Target, the DUF1805 domain-containing protein from Planctomycetia: MFREGIWILMDLNDFKKTCHQLERPLLVISGSKGCLTCGYLSMDSFERNGDAAAIVRGVNTYEEMLLALVQEVSSRAEALGVQVGMTGEAALKLLR

Starting antibody Fv, numbered sequentially along each chain: VH: EVTLKESGPALVKPTQTLTLTCTFSGFSLSLLFIGGGWIRQPPGKALEWLANIYHHDYKTYNPSLKNRLTISKDTSKNQVVLTMTNMDPVDTATYYCARVRNRSFDVWGQGTMVTVSS VL: DIQMTQSPSSLSASVGDRVTITCLASEDVDGTLAWYQQKPGKAPKLLIYAADNLQSGVPSRFSGSGSGTDYTLTISSLQPEDFATYYCQQDWPFKATFGGGTKVEIK

Predicted complex (target, then binder):
């Protein structure tokens, strides 16, 4: 959202956020329709289970997930309009 | 034709605070997915990243210099500003600003040489 | 902090040679890696972003490859204008680290 000359990140109050700290944080942000995840999780698993999922990489916080570009998209997430190259924020709006 | 121009003092005394301004032309800092960053290069040495600021005002800093650095932007002036406190002669370098896009620095200013000496 | 080790630090090559430059990250950077060219007295120029994506306007003789900790810049046929210093840069987590540089000189 663009407000007063700056972009404001979406709030995540409607999303379930999960962080499991390993050597790097395992991060998942889940909406009602699907999730945005870090690079720990496999797209193959999401595809086999019919999940709507998108993967971003090189991130250690939820805010960084919103800034990063989606690199992988499951078939169900694609059907919701999620595309490789969009921001994690844009993907989450479609997965809300 | 996107260009960036650094402005600020060429000479700073030890302990003083350096303020550098980067002005973007041909491109707006209010656009989505865009950030600004600062990188320095001491004479004859490698590039060293200092700080980035993103379109959501998210800021990242070189951990070894974090206590000395502040980055900000003024989208109405299309500017990114870096402040570095407690300057020392080892901070003598060319300071570049750059546009951050796709987690890379895709457009660079020509750089400004900052000398720190008494 | 993630350390980037570039090798070689310098090399001599002739026009037409195939040149490879490597970067080793101290930790997995998951493809968040860029390559830059810098000529004396000039600002760096972005060549490759996200490990293997060619920046617009960069000649196709430049290519990037690699994953995890190991990354390579390849110049398939060196041209006179390619004699420069090359830097890699990782960006995990949104905090950049540059390699030490590789100077490519005329043999």

Every structure and outcome here is a computed prediction, and none comes from measurement.

## Step 1: Methionine at VL 94

What does VL Phe94→Met, in CDR-L3, do to the starting design?

Prediction: It is predicted to diminish binding sharply. The phenylalanine ring rests against target Glu64, Leu67 and Ala68, whereas with methionine the antibody cannot be placed reliably on the target. A flexible chain may be a poor substitute for a flat, rigid ring. The start remains the working design.

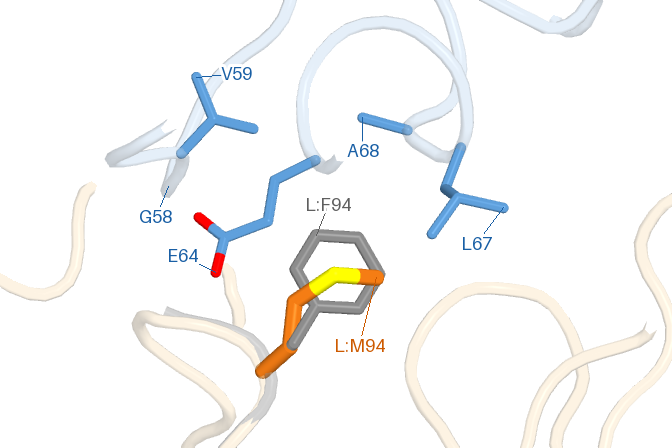
VL Phe94→Met is shown with the old side chain gray, the new one orange and target residues, including Glu64, Leu67 and Ala68, blue. In every panel, a dashed line is a polar contact in that particular model; only those that persist from model to model count as bonds in the text.

## Step 2: Glutamate at VH 33

How does VH Phe33→Glu, which trades a ring for an acid in CDR-H1, fare?

Prediction: A large boost to binding is predicted. Phenylalanine lies against target Thr87, while glutamate meets target Leu69. VH Tyr54, VH Asn102 and VL Trp92 gain contacts with target Leu67, Leu69 and Val59 respectively, and VH Ser30 and Leu32 give up theirs with target Phe2 and Trp7. No salt bridge appears, so the benefit may come from the antibody settling differently. This becomes the working design.

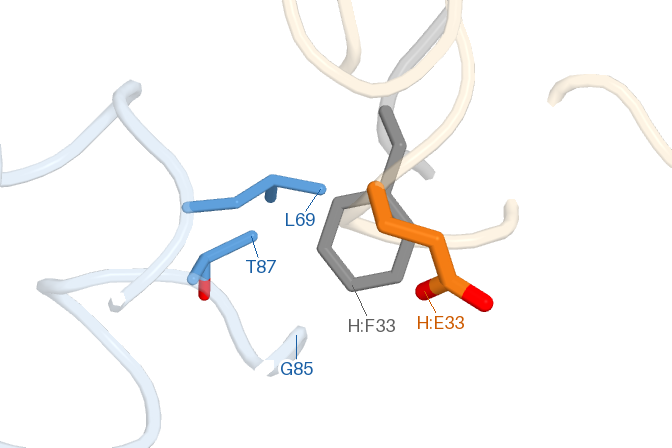
VH Phe33→Glu appears beside target Leu69, Gly85 and Thr87.

## Step 3: Valine at VH 54

What follows from VH Tyr54→Val in CDR-H2?

Prediction: Predicted binding is greatly diminished. Tyrosine reaches target Leu67, but valine, probably too short, finds no lasting partner. New contacts from VH His55 to target Leu67 and VH His56 to target Trp7 do not compensate, and tyrosine stays.

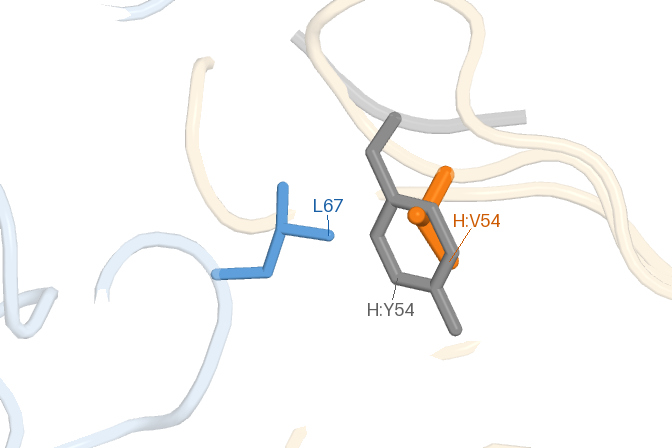
VH Tyr54→Val is drawn with target Leu67.

## Step 4: Tryptophan at VL 94

What happens when VL Phe94→Trp enlarges the ring?

Prediction: The change is predicted to diminish binding. Tryptophan still covers target Glu64, Leu67 and Ala68, and adds hydrogen bonds to Glu64 and the target Gly58 backbone. However, VH Tyr54 leaves target Leu67, and VL Trp92 loses its hydrogen bond to target Asn60. The extra bulk may unsettle its neighbours, and the change is dropped.

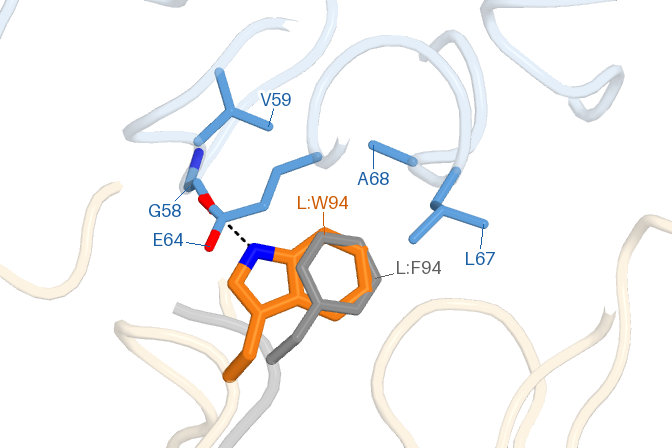
VL Phe94→Trp sits among target Gly58, Glu64, Leu67 and Ala68.

## Step 5: Glutamate at VL 32

How does an added negative charge in CDR-L1, VL Thr32→Glu, affect the design?

Prediction: Binding is predicted to diminish steeply. Threonine lies against target Arg57. Glutamate could in principle pair with that arginine, but instead gives up the contact and hydrogen-bonds to target Gln71. A second acid may be awkward so close to VL Asp30. Threonine is retained.

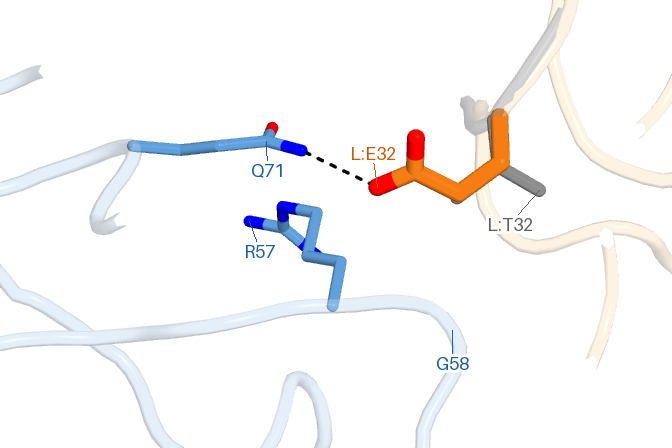
VL Thr32→Glu is shown near target Arg57, Gly58 and Gln71.

## Step 6: VH 58 with VL 94

What comes of VH Tyr58→Phe + VL Phe94→Met, spanning CDR-H2 and CDR-L3?

Prediction: The pair is predicted to diminish binding severely. In the working design both rings touch target Leu67, but the variant yields no trustworthy arrangement of the complex. Methionine alone has that effect in step 1, so the loss of the tyrosine hydroxyl cannot be judged. Neither change is kept.

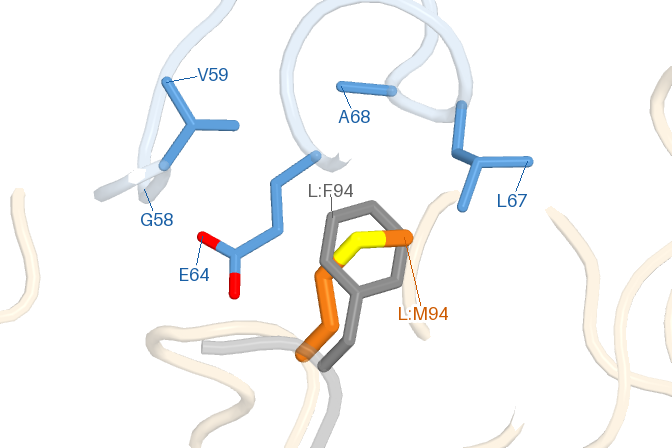
VL Phe94→Met is pictured with target Glu64, Leu67 and Ala68.

## Step 7: Arginine at VH 54

What does a long, charged side chain do in VH Tyr54→Arg?

Prediction: It greatly diminishes predicted binding and is set aside. Tyrosine contacts target Leu67, while arginine leaves the antibody's placement uncertain. Together with the valine result, this suggests that neither length nor hydrophobicity alone replaces the aromatic ring.

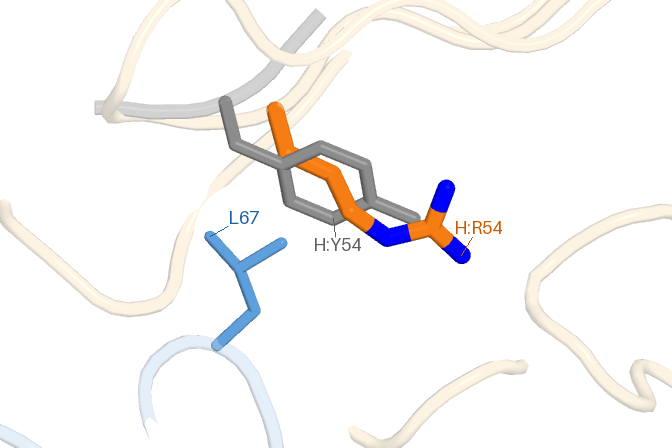
VH Tyr54→Arg appears next to target Leu67.

## Step 8: Valine at VL 94

How does the smaller, branched side chain of VL Phe94→Val perform?

Prediction: Strongly diminished binding is predicted, and no dependable docking emerges. Valine is hydrophobic but probably cannot span target Glu64, Leu67 and Ala68. With methionine and tryptophan also behind, the site seems to select for phenylalanine's size and shape, and that residue stays.

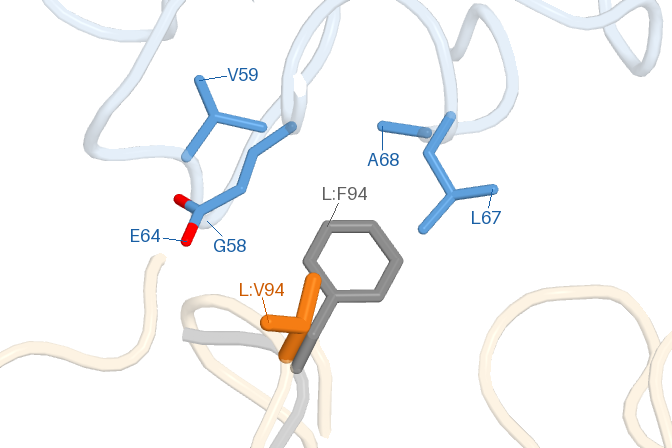
VL Phe94→Val is laid onto the earlier design's pose, near target Glu64, Leu67 and Ala68.

## Step 9: Serine at VH 103

What is the effect of VH Arg103→Ser in CDR-H3?

Prediction: Binding is predicted to hold about level. Arginine hydrogen-bonds to the backbone of target Arg57 and Gly58, and serine makes no persistent contact. Those bonds may barely repay the cost of shedding water. VH Tyr54 also loses target Leu67, so that contact alone does not explain steps 3 and 7. The working design keeps arginine.

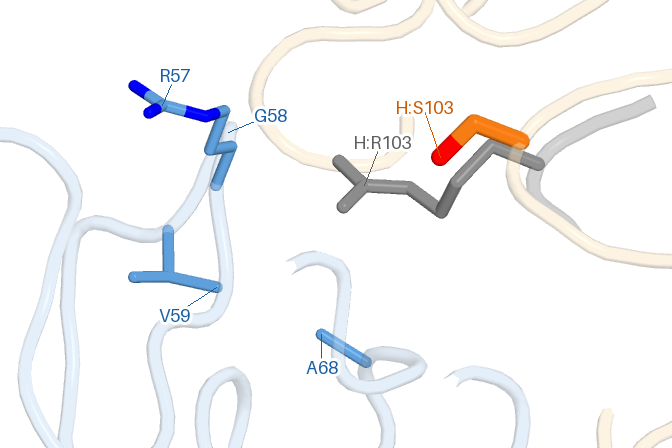
VH Arg103→Ser is drawn with target Arg57, Gly58, Val59 and Ala68.

## Step 10: VH 32 with VL 93

What happens when VH Leu32→Pro + VL Pro93→Leu adds a proline to CDR-H1 and removes one from CDR-L3?

Prediction: Together they are predicted to boost binding, and both are carried forward. VH position 32 only grazes target Thr87 before and after. At VL 93, proline's glancing contacts give way to leucine packing against target Val59 and Asn60, with a main-chain hydrogen bond to the target Gly58 backbone.

VH Arg103 and VL Asp30 also close in on target Gly58, while VL Trp92 loses its contact with target Val59 and its hydrogen bond to target Asn60. Proline has no backbone NH to donate, which could explain the new bond, but neither change is tested alone.

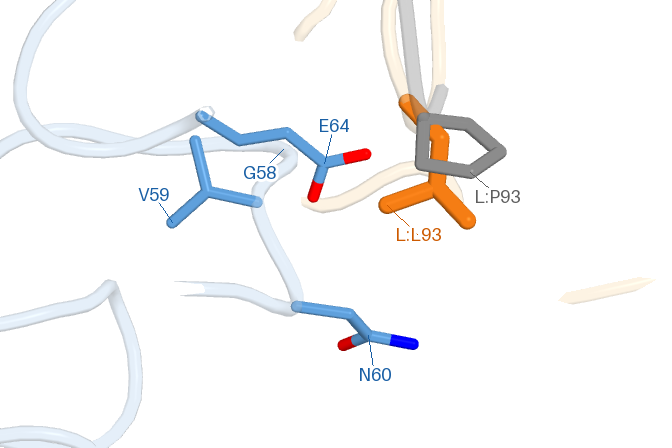
VL Pro93→Leu lies beside target Gly58, Val59 and Asn60.

## Step 11: Tyrosine at VL 92

How does exchanging aromatics in CDR-L3, VL Trp92→Tyr, turn out?

Prediction: Predicted binding diminishes sharply. Tryptophan spreads over target Arg24, Gly58 and Asn60. Tyrosine keeps the first two and hydrogen-bonds to Arg24 but misses Asn60, and VH Arg103 stops packing against target Gly58. The broader ring seems to be worth more than the added bond, and tryptophan remains.

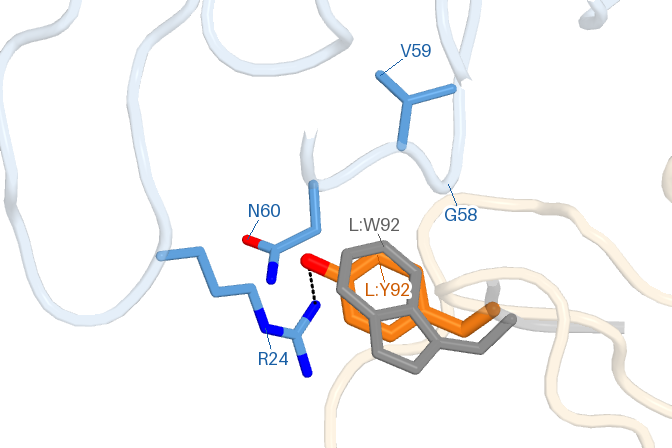
VL Trp92→Tyr is shown with target Arg24, Gly58 and Asn60.

## Step 12: Glycine at VL 93

What does removing the side chain through VL Leu93→Gly do?

Prediction: It is predicted to boost binding, and glycine joins the working design. Packing against target Val59 and Asn60 disappears, yet the backbone bond to target Gly58 survives. VL Trp92 regains its hydrogen bond to target Asn60 and VH Asn102 forms one with target Gln71, although VH Arg103 and VL Asp30 no longer pack against target Gly58. This position appears to contribute through its backbone, with glycine perhaps giving its neighbours room.

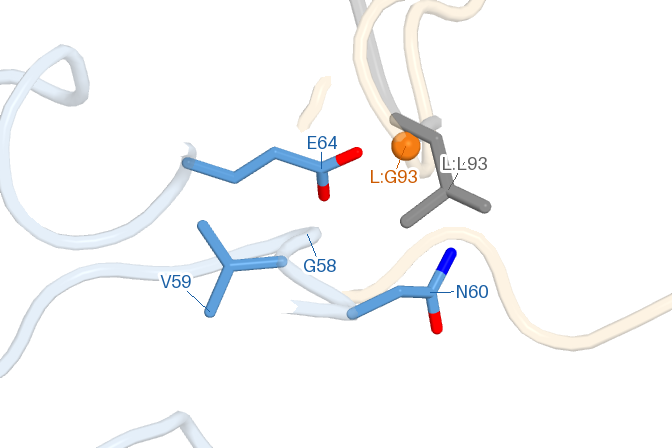
VL Leu93→Gly appears with target Gly58, Val59 and Asn60.

## Step 13: VH 58 with VH 102

What do larger side chains in CDR-H2 and CDR-H3, VH Tyr58→Trp + VH Asn102→Phe, bring?

Prediction: Little difference in binding is predicted. Tryptophan keeps target Leu67 and exchanges target Gly5 for Trp7 and Glu63. Phenylalanine touches target Leu69, Gln71 and Gly85 but lacks asparagine's hydrogen bond to Gln71. Gains and losses may cancel, and the pair is not adopted.

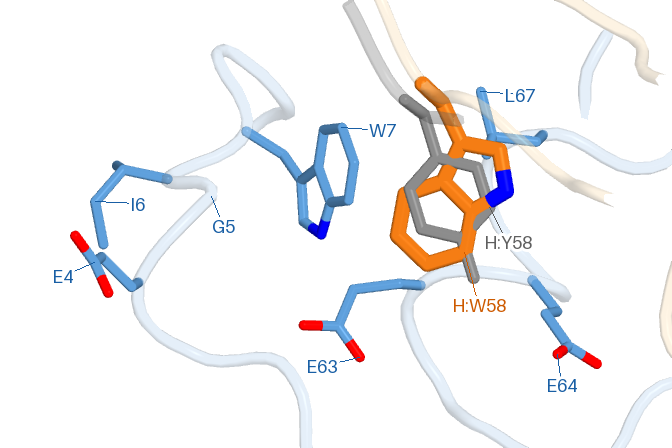
VH Tyr58→Trp is pictured among target Gly5, Trp7, Glu63 and Leu67.

## Step 14: VH 55 with VH 56

How does the design respond to VH His55→Gln + VH His56→Glu in CDR-H2?

Prediction: Predicted binding is essentially unchanged. VH position 55 goes from brushing target Leu67 and Glu89 to resting on target Leu9, which VH position 56 touches with either side chain. This patch seems to accept different polar residues. Both histidines stay.

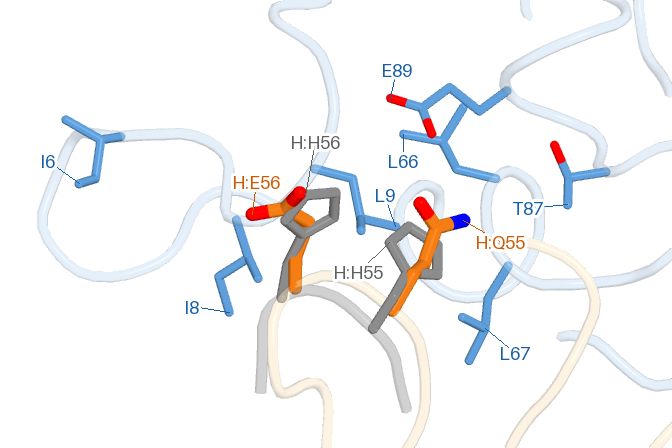
VH His55→Gln + VH His56→Glu is drawn near target Leu9, Leu67 and Glu89.

## Step 15: Leucine at VH 61

What results from VH Tyr61→Leu, further along CDR-H2?

Prediction: The change is predicted to leave binding much as it is. Tyrosine leans on target Phe2, whereas leucine has no regular partner, and VH His56 also parts from target Leu9. These contacts probably contribute little. The working design is unaltered.

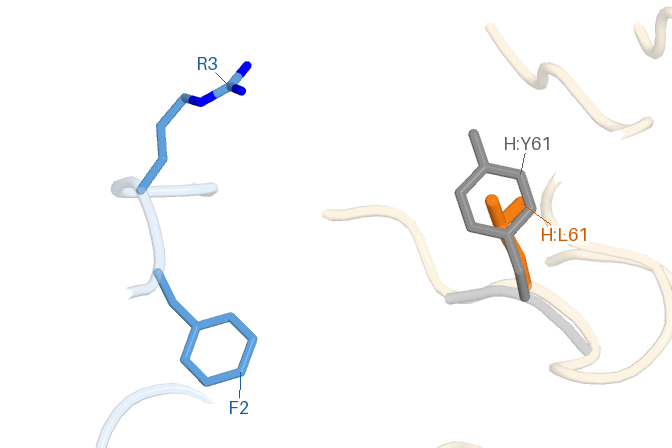
VH Tyr61→Leu sits near target Phe2 and Arg3.

## Step 16: Glycine at VL 30

What happens when VL Asp30→Gly takes an acid out of CDR-L1?

Prediction: Diminished binding is predicted, so aspartate stays. It packs against target Arg57 and forms a salt bridge with it, while glycine merely skims Arg57 and target Gln71. VL Thr32 also loses Arg57, VH Glu33 loses target Leu69, and VH Asn102 loses its bond to Gln71. The charge pair may therefore help position both chains.

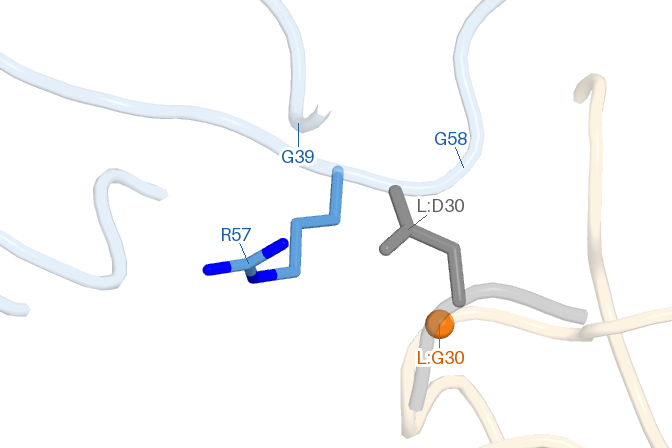
VL Asp30→Gly is shown beside target Gly39, Arg57 and Gly58.

## Step 17: Phenylalanine at VH 61

How does deleting a hydroxyl through VH Tyr61→Phe play out?

Prediction: Binding is expected to stay about the same. Despite keeping the ring, phenylalanine does not maintain the contact with target Phe2. As with leucine, that contact looks dispensable, but with nothing gained the tyrosine is kept.

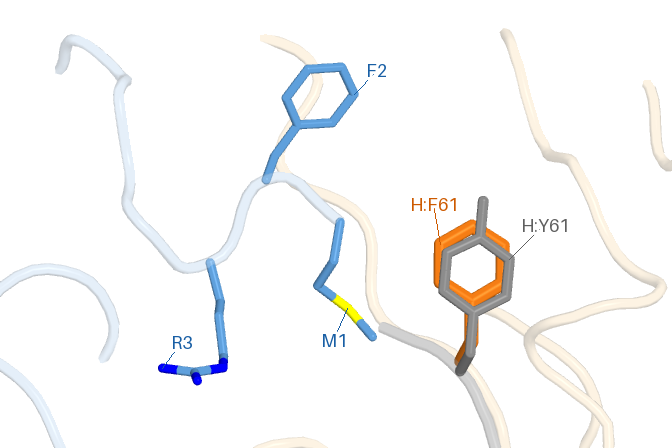
VH Tyr61→Phe appears with target Met1, Phe2 and Arg3.

## Step 18: Arginine at VH 58, valine at VL 94

What does replacing two rings at once, VH Tyr58→Arg + VL Phe94→Val, do?

Prediction: The combination is predicted to diminish binding greatly. Tyrosine contacts target Gly5 and Leu67, and phenylalanine target Glu64, Leu67 and Ala68, but the variant has no reliable position on the target. Valine alone does the same in step 8, so arginine offers no rescue and its own effect is unknown. Both changes are discarded.

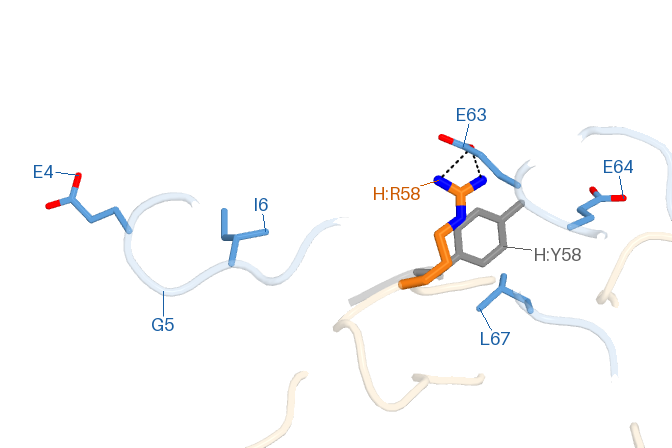
VH Tyr58→Arg is drawn among target Gly5, Glu63, Glu64 and Leu67.

## What this target wants

The best design overall comes from step 12. It carries VH Leu32→Pro + VH Phe33→Glu + VL Pro93→Gly and is predicted to bind far better than the start.

Its sequence: VH: EVTLKESGPALVKPTQTLTLTCTFSGFSLSLPEIGGGWIRQPPGKALEWLANIYHHDYKTYNPSLKNRLTISKDTSKNQVVLTMTNMDPVDTATYYCARVRNRSFDVWGQGTMVTVSS VL: DIQMTQSPSSLSASVGDRVTITCLASEDVDGTLAWYQQKPGKAPKLLIYAADNLQSGVPSRFSGSGSGTDYTLTISSLQPEDFATYYCQQDWGFKATFGGGTKVEIK

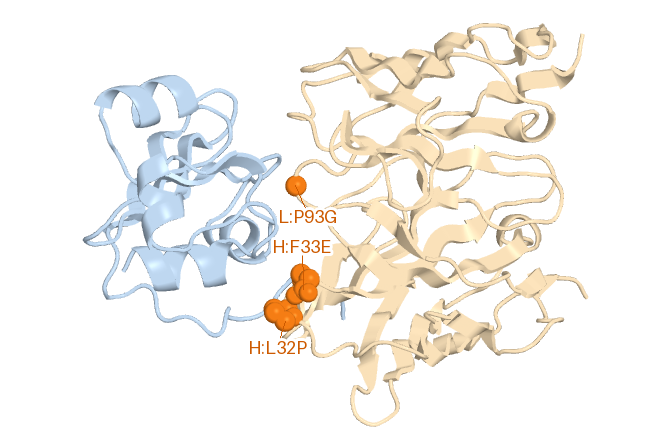
The whole final complex shows the target pale blue, the binder pale orange and the side chains that differ from the start as orange spheres.

The predictions favor an interface built around two CDR-L3 rings: phenylalanine at VL 94 against target Glu64, Leu67 and Ala68, and tryptophan at VL 92 across target Arg24, Gly58 and Asn60. Between them, glycine does best at VL 93, bonding through its backbone to target Gly58. Target Arg57 is best served by aspartate at VL 30 and the small, neutral threonine at VL 32.

In VH, they favor glutamate over phenylalanine at 33, beside target Leu69, and tyrosine at 54, although contacts do not fully explain the latter. VH 55, 56, 61 and 103 tolerate the replacements tried, and larger aromatics at VH 58 and 102 together bring no advantage.

They argue against replacing the rings at VL 92, VL 94 or VH 54, removing the acid at VL 30, or adding one at VL 32. At the two CDR-L3 rings, a fitting shape appears to count for more than an extra hydrogen bond.